Side-chain edits in a minibinder against a DUF3347 protein

An aspartate stands out among the lysines and leucines at the binding site of this target, a DUF3347 domain-containing protein from Cyclobacteriaceae. A 63-residue minibinder faces this mostly helical site with its second and third helices. The structures and binding effects described here may be plausible, but all are computed, not measured.

Target sequence: MKKLFILAAFVFGAFFFQEVKAQIPSIPKMDLQTQVLGALNTFDGLGLSADHESKLKANNQSFTDDIFKVLNSSATDAVKKNQFLDLKKTRQNFLMGLLGQQLLGNYNKSVTNLIKPFKKQLGLAALAF

Starting binder: SAAEAVQRVVEEYERAQRNGMNYDSAEKVVDMIVAVRDNFPLDDEQKEILGDIFLPSIDVMDQ

In silico complex, binder last:
Amino acid sequence: MKKLFILAAFVFGAFFFQEVKAQIPSIPKMDLQTQVLGALNTFDGLGLSADHESKLKANNQSFTDDIFKVLNSSATDAVKKNQFLDLKKTRQNFLMGLLGQQLLGNYNKSVTNLIKPFKKQLGLAALAF
Amino acid sequence: SAAEAVQRVVEEYERAQRNGMNYDSAEKVVDMIVAVRDNFPLDDEQKEILGDIFLPSIDVMDQ
Repeated sequence: MKKLFILAAFVFGAFFFQEVKAQIPSIPKMDLQTQVLGALNTFDGLGLSADHESKLKANNQSFTDDIFKVLNSSATDAVKKNQFLDLKKTRQNFLMGLLGQQLLGNYNKSVTNLIKPFKKQLGLAALAF
Repeated sequence: SAAEAVQRVVEEYERAQRNGMNYDSAEKVVDMIVAVRDNFPLDDEQKEILGDIFLPSIDVMDQ
């Protein structure tokens, strides 16, 4: 049986808190927004400078906040789909200017792998990544 | 009905797979899924059927 165990502290996530539980003793599950931000802020092995990491963390925070604002909005799924695609475009343009093609390619590959476990929970928001 | 709408999504997904799914055909499938979700109450089985179609279609759009 598939389990719904997403805990979220915020508007849209609150609507999906309804419950779930750990069936085994485990580390308490962070909310989805925190887990996504953590994945985006994983830079090990990517060769990023401290300046790149600092600027990327700032963009990651804003991007994650914007993603979850759309997810938690009252818009239809059709409207949300287009909003996520727009967020992807804006972010990738910014990241290309910041990192250049090679570093961005490596970072996007890392993000794709780290976000994969969350794609079912993200739904349409997965289009932004 | 919800059942008929879900069946149309399944048929469109199967057609897209037979023809070699690309960004445009995957987006059509995703658009049909969002339309069904926006307009019909769905039971757990119907949600699972659409979810099983949705994720591969999103993956095609992401490349």

Below, residues numbered up to 63 belong to the binder, and those from Thr76 onward belong to the target. Each mutant is compared with the parent, the best design so far, which stays in place unless a mutant beats it.

1. Problem: V34F puts an aromatic ring on helix 2. How does the mutant fare? Solution: It comes out far behind in the prediction. Val34 rests against the target's Asp77, Ala78 and Leu124, whereas the Phe34 mutant cannot be placed reliably on the target. The rigid ring is probably too large for the space between those residues.

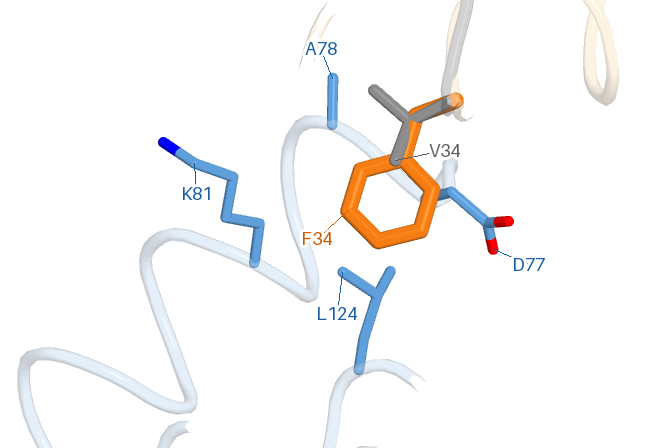
V34F laid onto the parent's pose, with the old side chain gray, the new one orange, and target Asp77, Ala78, Lys81 and Leu124 blue. These views use one predicted model apiece and draw its polar contacts as dashes; a bond that most other predictions lack is treated as absent in the text.

2. Problem: What does V30F, one turn earlier on helix 2, do? Solution: Predicted affinity decreases sharply. Val30 lies against the target's Lys81, and with phenylalanine there, no dependable binding arrangement emerges. The ring may crowd this lysine, which also forms salt bridges with the binder's Glu27 and Asp31.

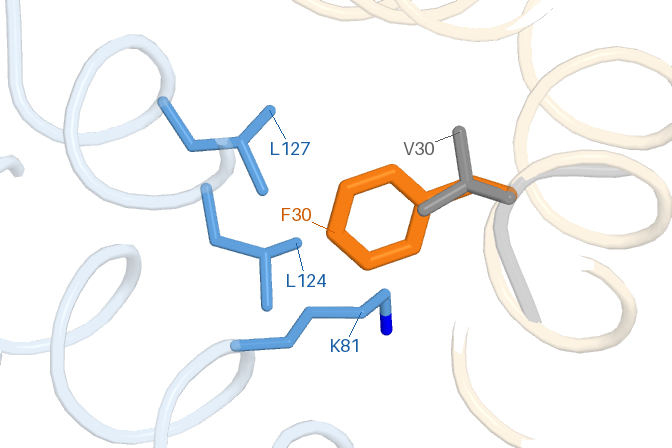
V30F laid onto the parent's pose, near target Lys81, Leu124 and Leu127.

3. Problem: D62N turns an acid on helix 3 into an amide. What follows? Solution: The mutant is a far better predicted binder. Asp62 forms salt bridges with the target's Lys88 and Lys119, while Asn62 hydrogen-bonds to Lys88 and the backbone of Ala126. Unlike a carboxylate, an amide can donate a hydrogen bond, which may suit a spot beside the target's backbone. D62N is carried forward.

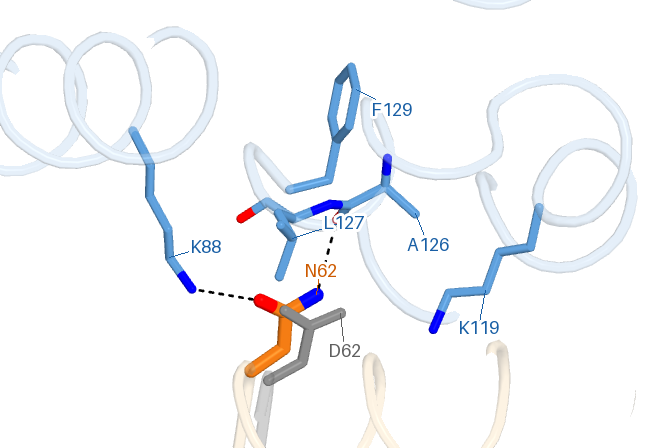
D62N with target Lys88, Lys119, Ala126, Leu127 and Phe129.

4. Problem: How does V34L, which lengthens a nonpolar side chain on helix 2, compare with the parent? Solution: Predicted affinity is about the same. Leu34 still touches the target's Asp77 and Leu124 but leaves Ala78. Elsewhere, Glu27 and Val30 lose their packing against Lys81, as does Asp38 against Thr76. Leucine seems to be accommodated without benefit, so the parent stays.

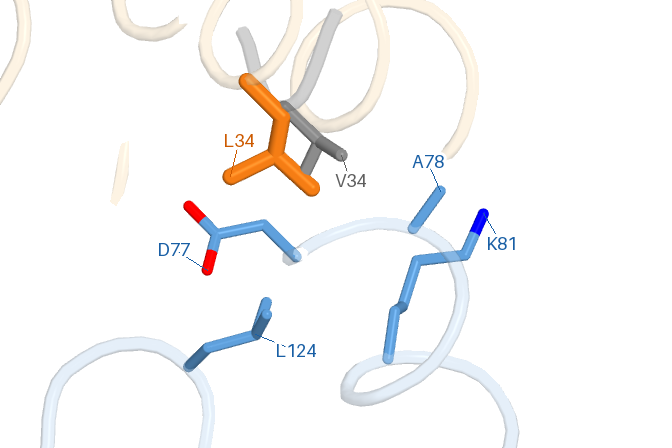
V34L with target Asp77, Ala78, Lys81 and Leu124.

5. Problem: What happens when V30M on helix 2 is paired with D59Y on helix 3? Solution: The pair is expected to hurt badly. In the parent, Val30 touches the target's Lys81 and Asp59 forms a salt bridge with Lys119; the mutant has no trustworthy placement. Crowding by methionine or loss of the charge pair could be responsible, and the two cannot be separated here.

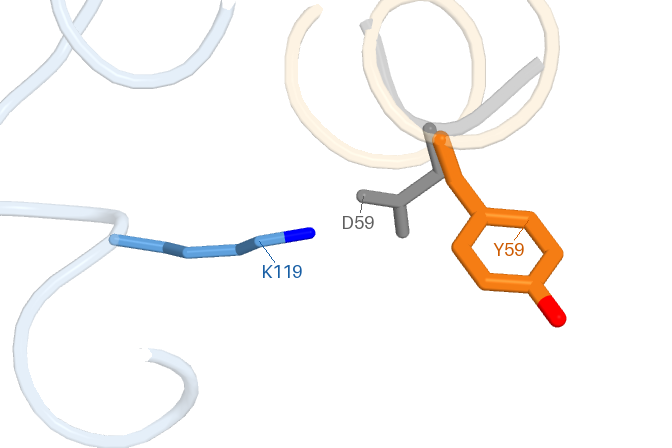
D59Y laid onto the parent's pose, beside target Lys119.

6. Problem: E27G removes a side chain from helix 2. What is the effect? Solution: Predicted affinity is lower. Glu27 lies along the target's Lys81 and pairs with its charge, whereas Gly27 makes no lasting contact and the binder shifts position. The missing salt bridge is a likely cause, and glycine may also loosen the helix.

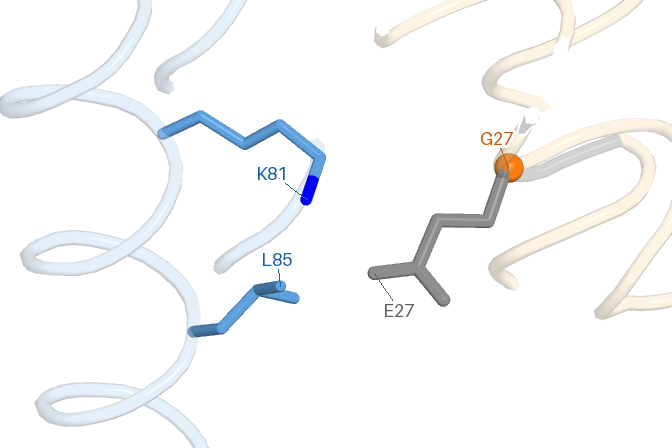
E27G with target Lys81 and Leu85.

7. Problem: V34K brings a positive charge to helix 2. Where does this mutant rank? Solution: It is a much poorer predicted binder. Valine's contacts with the target's Asp77, Ala78 and Leu124 give way to an uncertain complex. Lysine could in principle pair with Asp77, but fitting a long, charged side chain into this partly nonpolar spot probably costs too much.

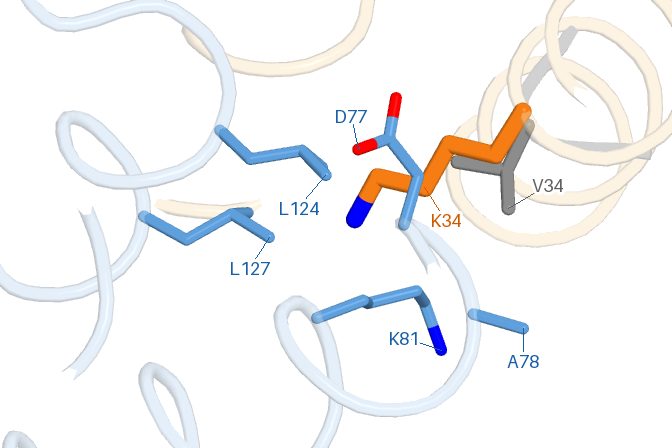
V34K laid onto the parent's pose, near target Asp77, Ala78, Lys81 and Leu124.

8. Problem: V34A on helix 2 and I58V on helix 3 both shorten side chains. How do they fare together? Solution: The mutant comes out ahead in the prediction. Ala34 keeps only the target's Asp77 of valine's partners, and Val30 no longer touches Lys81. Val58 meets Ala126 and Leu127, as isoleucine does. The contacts do not explain the gain, though smaller side chains may let the helices settle more comfortably. Neither edit can take sole credit, and both are carried forward.

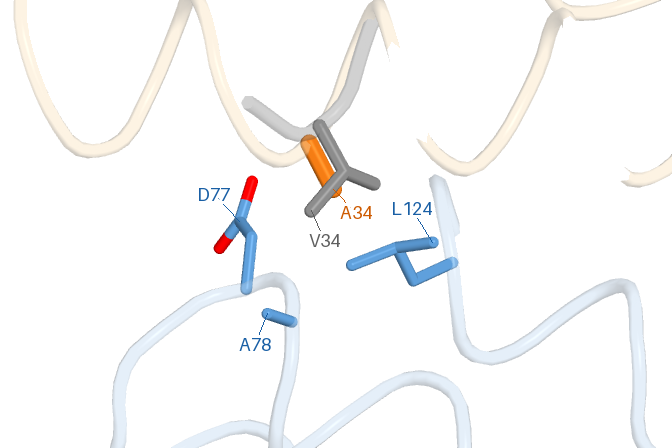
V34A with target Asp77, Ala78 and Leu124.

9. Problem: What comes of D31Q, which replaces an acid on helix 2 with a longer amide? Solution: Predicted affinity is far lower. Asp31 both presses against the target's Lys81 and forms a salt bridge with it, while the Gln31 mutant finds no convincing fit. Glutamine can hydrogen-bond, but that apparently cannot replace a negative charge here.

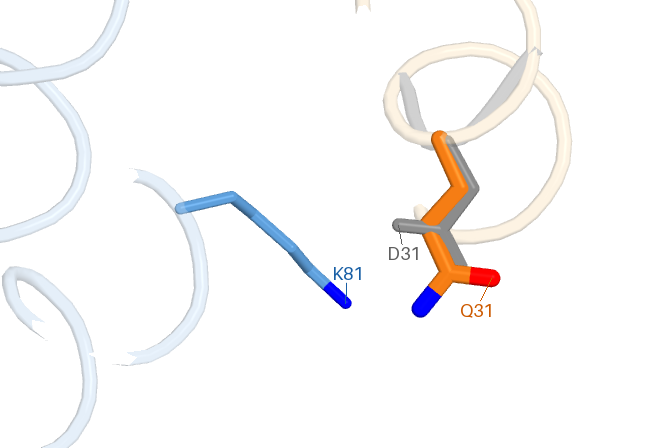
D31Q laid onto the parent's pose, beside target Lys81.

10. Problem: A34Y places a phenol ring on helix 2. What is the result? Solution: The edit is expected to hurt greatly. Tyr34 keeps alanine's contact with the target's Asp77, reaches Leu124 and hydrogen-bonds to its backbone, and Asn62 now touches Leu127. However, Glu27 and Asp31 stop packing against Lys81, and Asp38 leaves Thr76. The ring may win its own contacts by wedging the rest of helix 2 out of position.

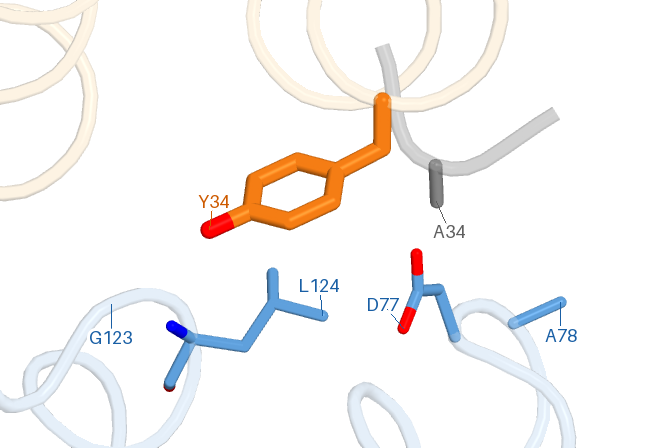
A34Y with target Asp77, Ala78, Gly123 and Leu124.

11. Problem: D38R reverses a charge on helix 2. Which way does the prediction move? Solution: Predicted affinity decreases steeply. Despite the like charge of the target's Asp77, Asp38 nestles against it and Thr76 and hydrogen-bonds to the backbone of Asp77 and Ala78. Arg38 trades those hydrogen bonds for a salt bridge with Asp77. Other contacts appear, including a salt bridge from Asp52 to Lys120, but Phe54 loses Leu124 and Met61 loses Leu85. The backbone bonds seem to be worth more than the new charge pairs.

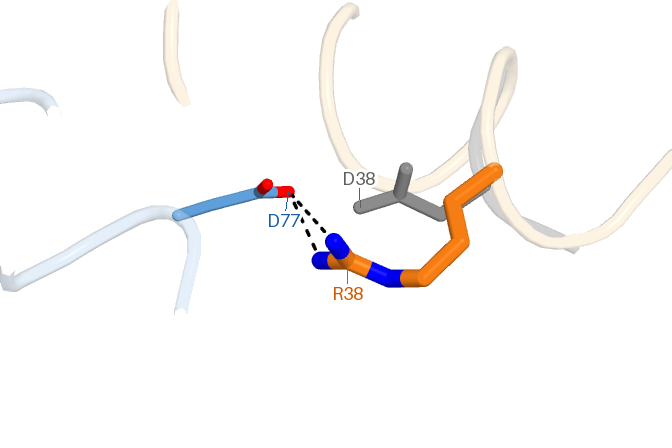
D38R beside target Asp77, with the parent laid onto the mutant's pose.

12. Problem: How does the design respond to F54R on helix 3? Solution: It falls far behind the parent in the prediction. Phe54 covers the target's Gly123 and Leu124, and with arginine the binder's position becomes uncertain. Glycine and leucine offer no countercharge, so this patch probably suits a guanidinium group poorly.

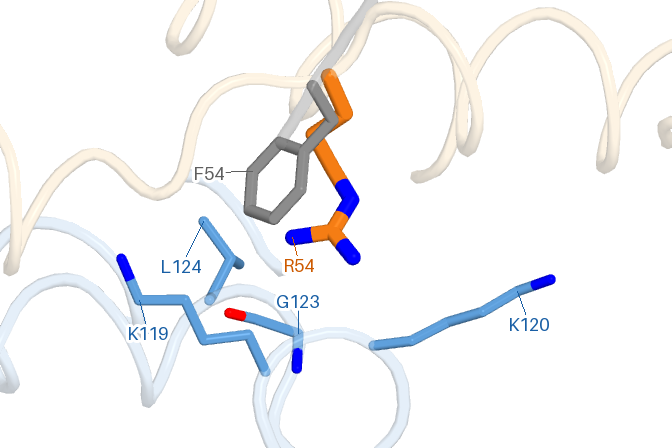
F54R laid onto the parent's pose, near target Lys119, Lys120, Gly123 and Leu124.

13. Problem: D38N removes a charge from helix 2 while keeping nearly the same shape. What happens? Solution: The mutant is a far poorer predicted binder. Asp38 bonds to the target's backbone at Asp77 and Ala78, but Asn38 yields no reliable complex. A carboxylate accepts hydrogen bonds from backbone NH groups through both oxygens, which may outweigh any repulsion from Asp77.

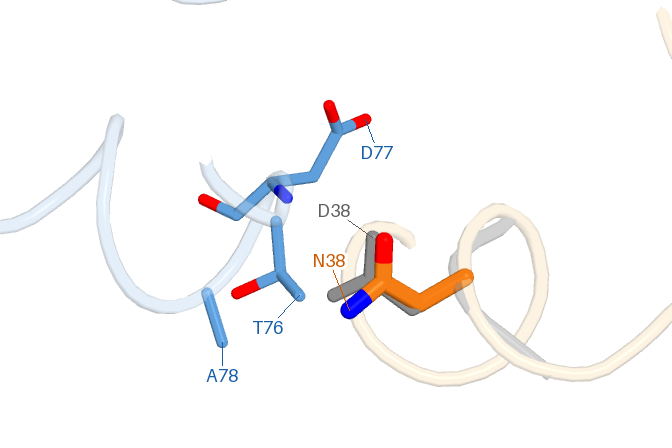
D38N laid onto the parent's pose, near target Thr76, Asp77 and Ala78.

14. Problem: F54L swaps a ring on helix 3 for a branched aliphatic group. How does it compare? Solution: Predicted affinity increases. Leu54 keeps phenylalanine's contacts with the target's Gly123 and Leu124, and Arg37 on helix 2 now lies against Asp77 and forms a salt bridge with it. The smaller nonpolar side chain may let the binder seat itself so that this pair can form. F54L joins the parent.

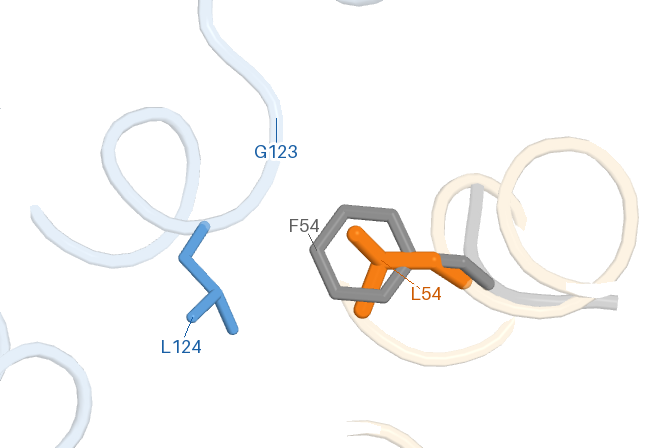
F54L with target Gly123 and Leu124.

15. Problem: What does L54Y do at the same position? Solution: This mutant comes out well behind in the prediction. Like leucine, Tyr54 touches the target's Gly123 and Leu124, and it adds hydrogen bonds to their backbone, but Arg37 loses its packing and salt bridge with Asp77. The larger, polar-tipped ring may hold the binder in a less favorable position.

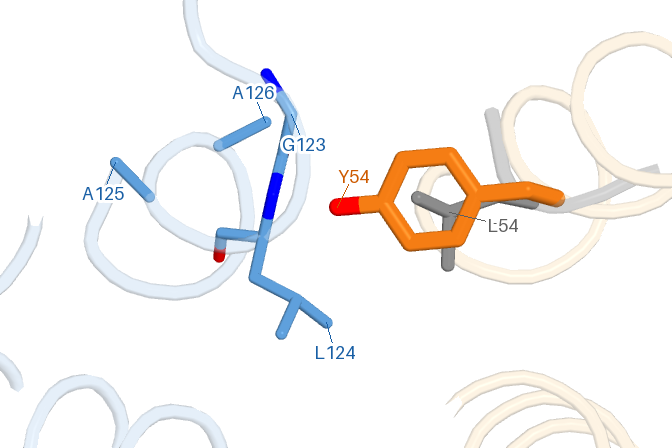
L54Y with target Gly123, Leu124, Ala125 and Ala126.

16. Problem: D31L makes an acidic position on helix 2 nonpolar. What is the outcome? Solution: Predicted affinity is much lower. Leu31 still rests against the target's Lys81 but cannot form aspartate's salt bridge. Since the packing survives, the charge is probably what matters, in agreement with D31Q.

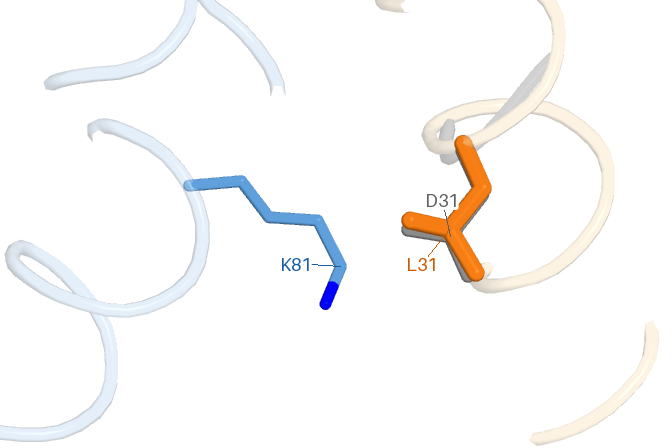
D31L beside target Lys81.

17. Problem: How do D31H on helix 2 and D59N on helix 3 perform as a pair? Solution: Together they are expected to hurt severely. His31 only grazes the target's Lys81, and Asn59 hydrogen-bonds to Lys119, where each aspartate makes a salt bridge. Val30 regains contact with Lys81. Losing the charge pairs is the likely cost, although the other mutants at position 31 suggest that Asn59 need not be to blame.

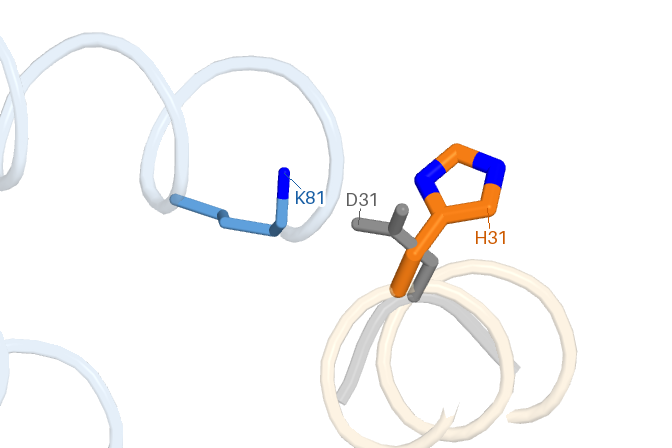
D31H beside target Lys81.

18. Problem: D38P introduces proline into helix 2. What follows? Solution: Predicted affinity decreases by a large margin. Pro38 holds none of aspartate's contacts with the target's Thr76, Asp77 and Ala78, and Arg37 stops packing against Asp77. New contacts from Val30 to Lys81 and from Asn62 to Leu127 do not compensate. The lost backbone hydrogen bonds probably matter again, and proline may also distort the helix.

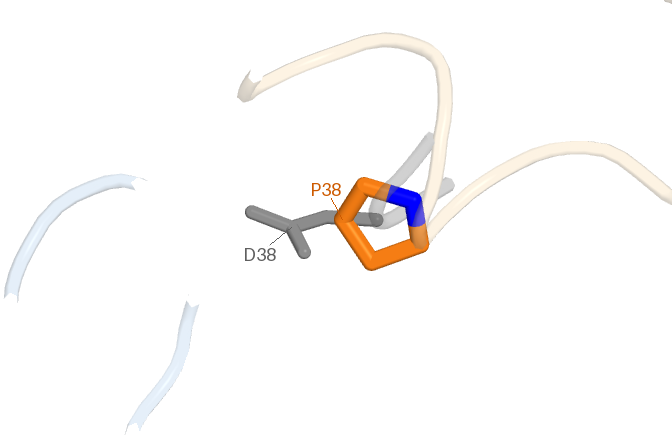
D38P, with the parent laid onto the mutant's pose.

19. Problem: A34W and D38F put aromatic rings on neighboring turns of helix 2. How does the mutant rank? Solution: It is a much poorer predicted binder. In the parent, Ala34 touches the target's Asp77 and Asp38 bonds to the backbone there; the mutant has no credible docked position. Crowding at 34 and lost hydrogen bonds at 38 would both fit the single edits, but their shares are unknown.

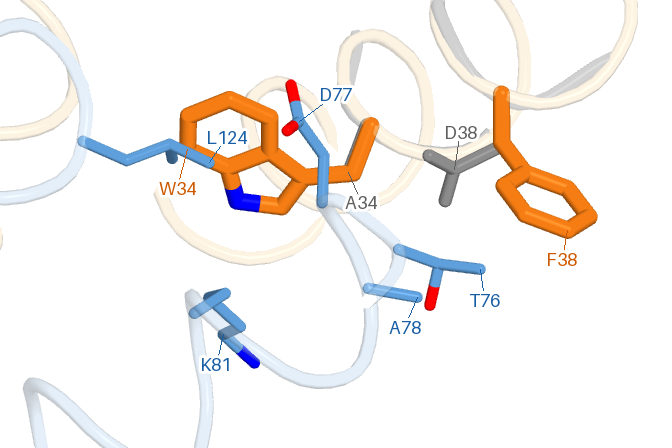
A34W and D38F laid onto the parent's pose, near target Thr76, Asp77, Ala78, Lys81 and Leu124.

The best design overall is mutant 14, which carries V34A, F54L, I58V and D62N. Its predicted affinity is far higher than that of the starting binder, and its interface is modelled with confidence.

Final binder: SAAEAVQRVVEEYERAQRNGMNYDSAEKVVDMIAAVRDNFPLDDEQKEILGDILLPSVDVMNQ

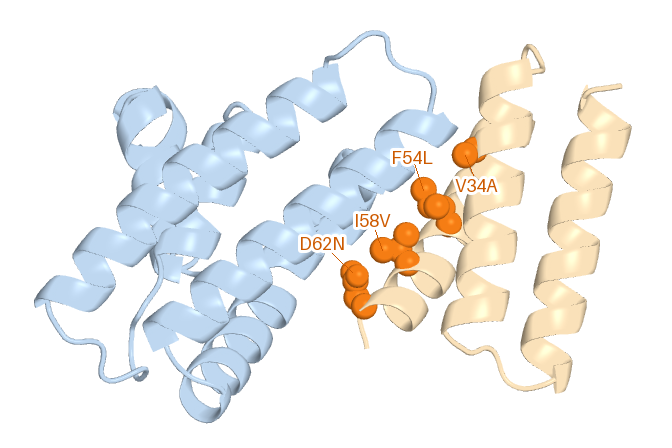
The final complex, with the target pale blue, the binder pale orange, and the side chains from V34A, F54L, I58V and D62N as orange spheres.

On the binder's helix 2, the predictions favor acids at 27 and 31 to pair with the target's Lys81, and aspartate at 38 to bond with the backbone of Asp77 and Ala78. Arg37 supplies a countercharge for Asp77. Position 34 suits a modest aliphatic side chain: leucine matches valine, and alanine comes out ahead when accompanied by Val58.

On helix 3, they favor leucine at 54 against the target's Gly123 and Leu124, and asparagine at 62 to hydrogen-bond with Lys88 and the Ala126 backbone. Leu55, Val58 and Met61 provide further packing, while Glu48 and Asp59 pair with Lys120 and Lys119 respectively, though no mutant isolates their contributions.

The predictions disfavor aromatic bulk at 30 or 34, positive charge at 34 or 54, tyrosine at 54, and loss of the acids at 27, 31 or 38. An added hydrogen bond or salt bridge appears to be a poor trade on this target when it displaces contacts that already fit.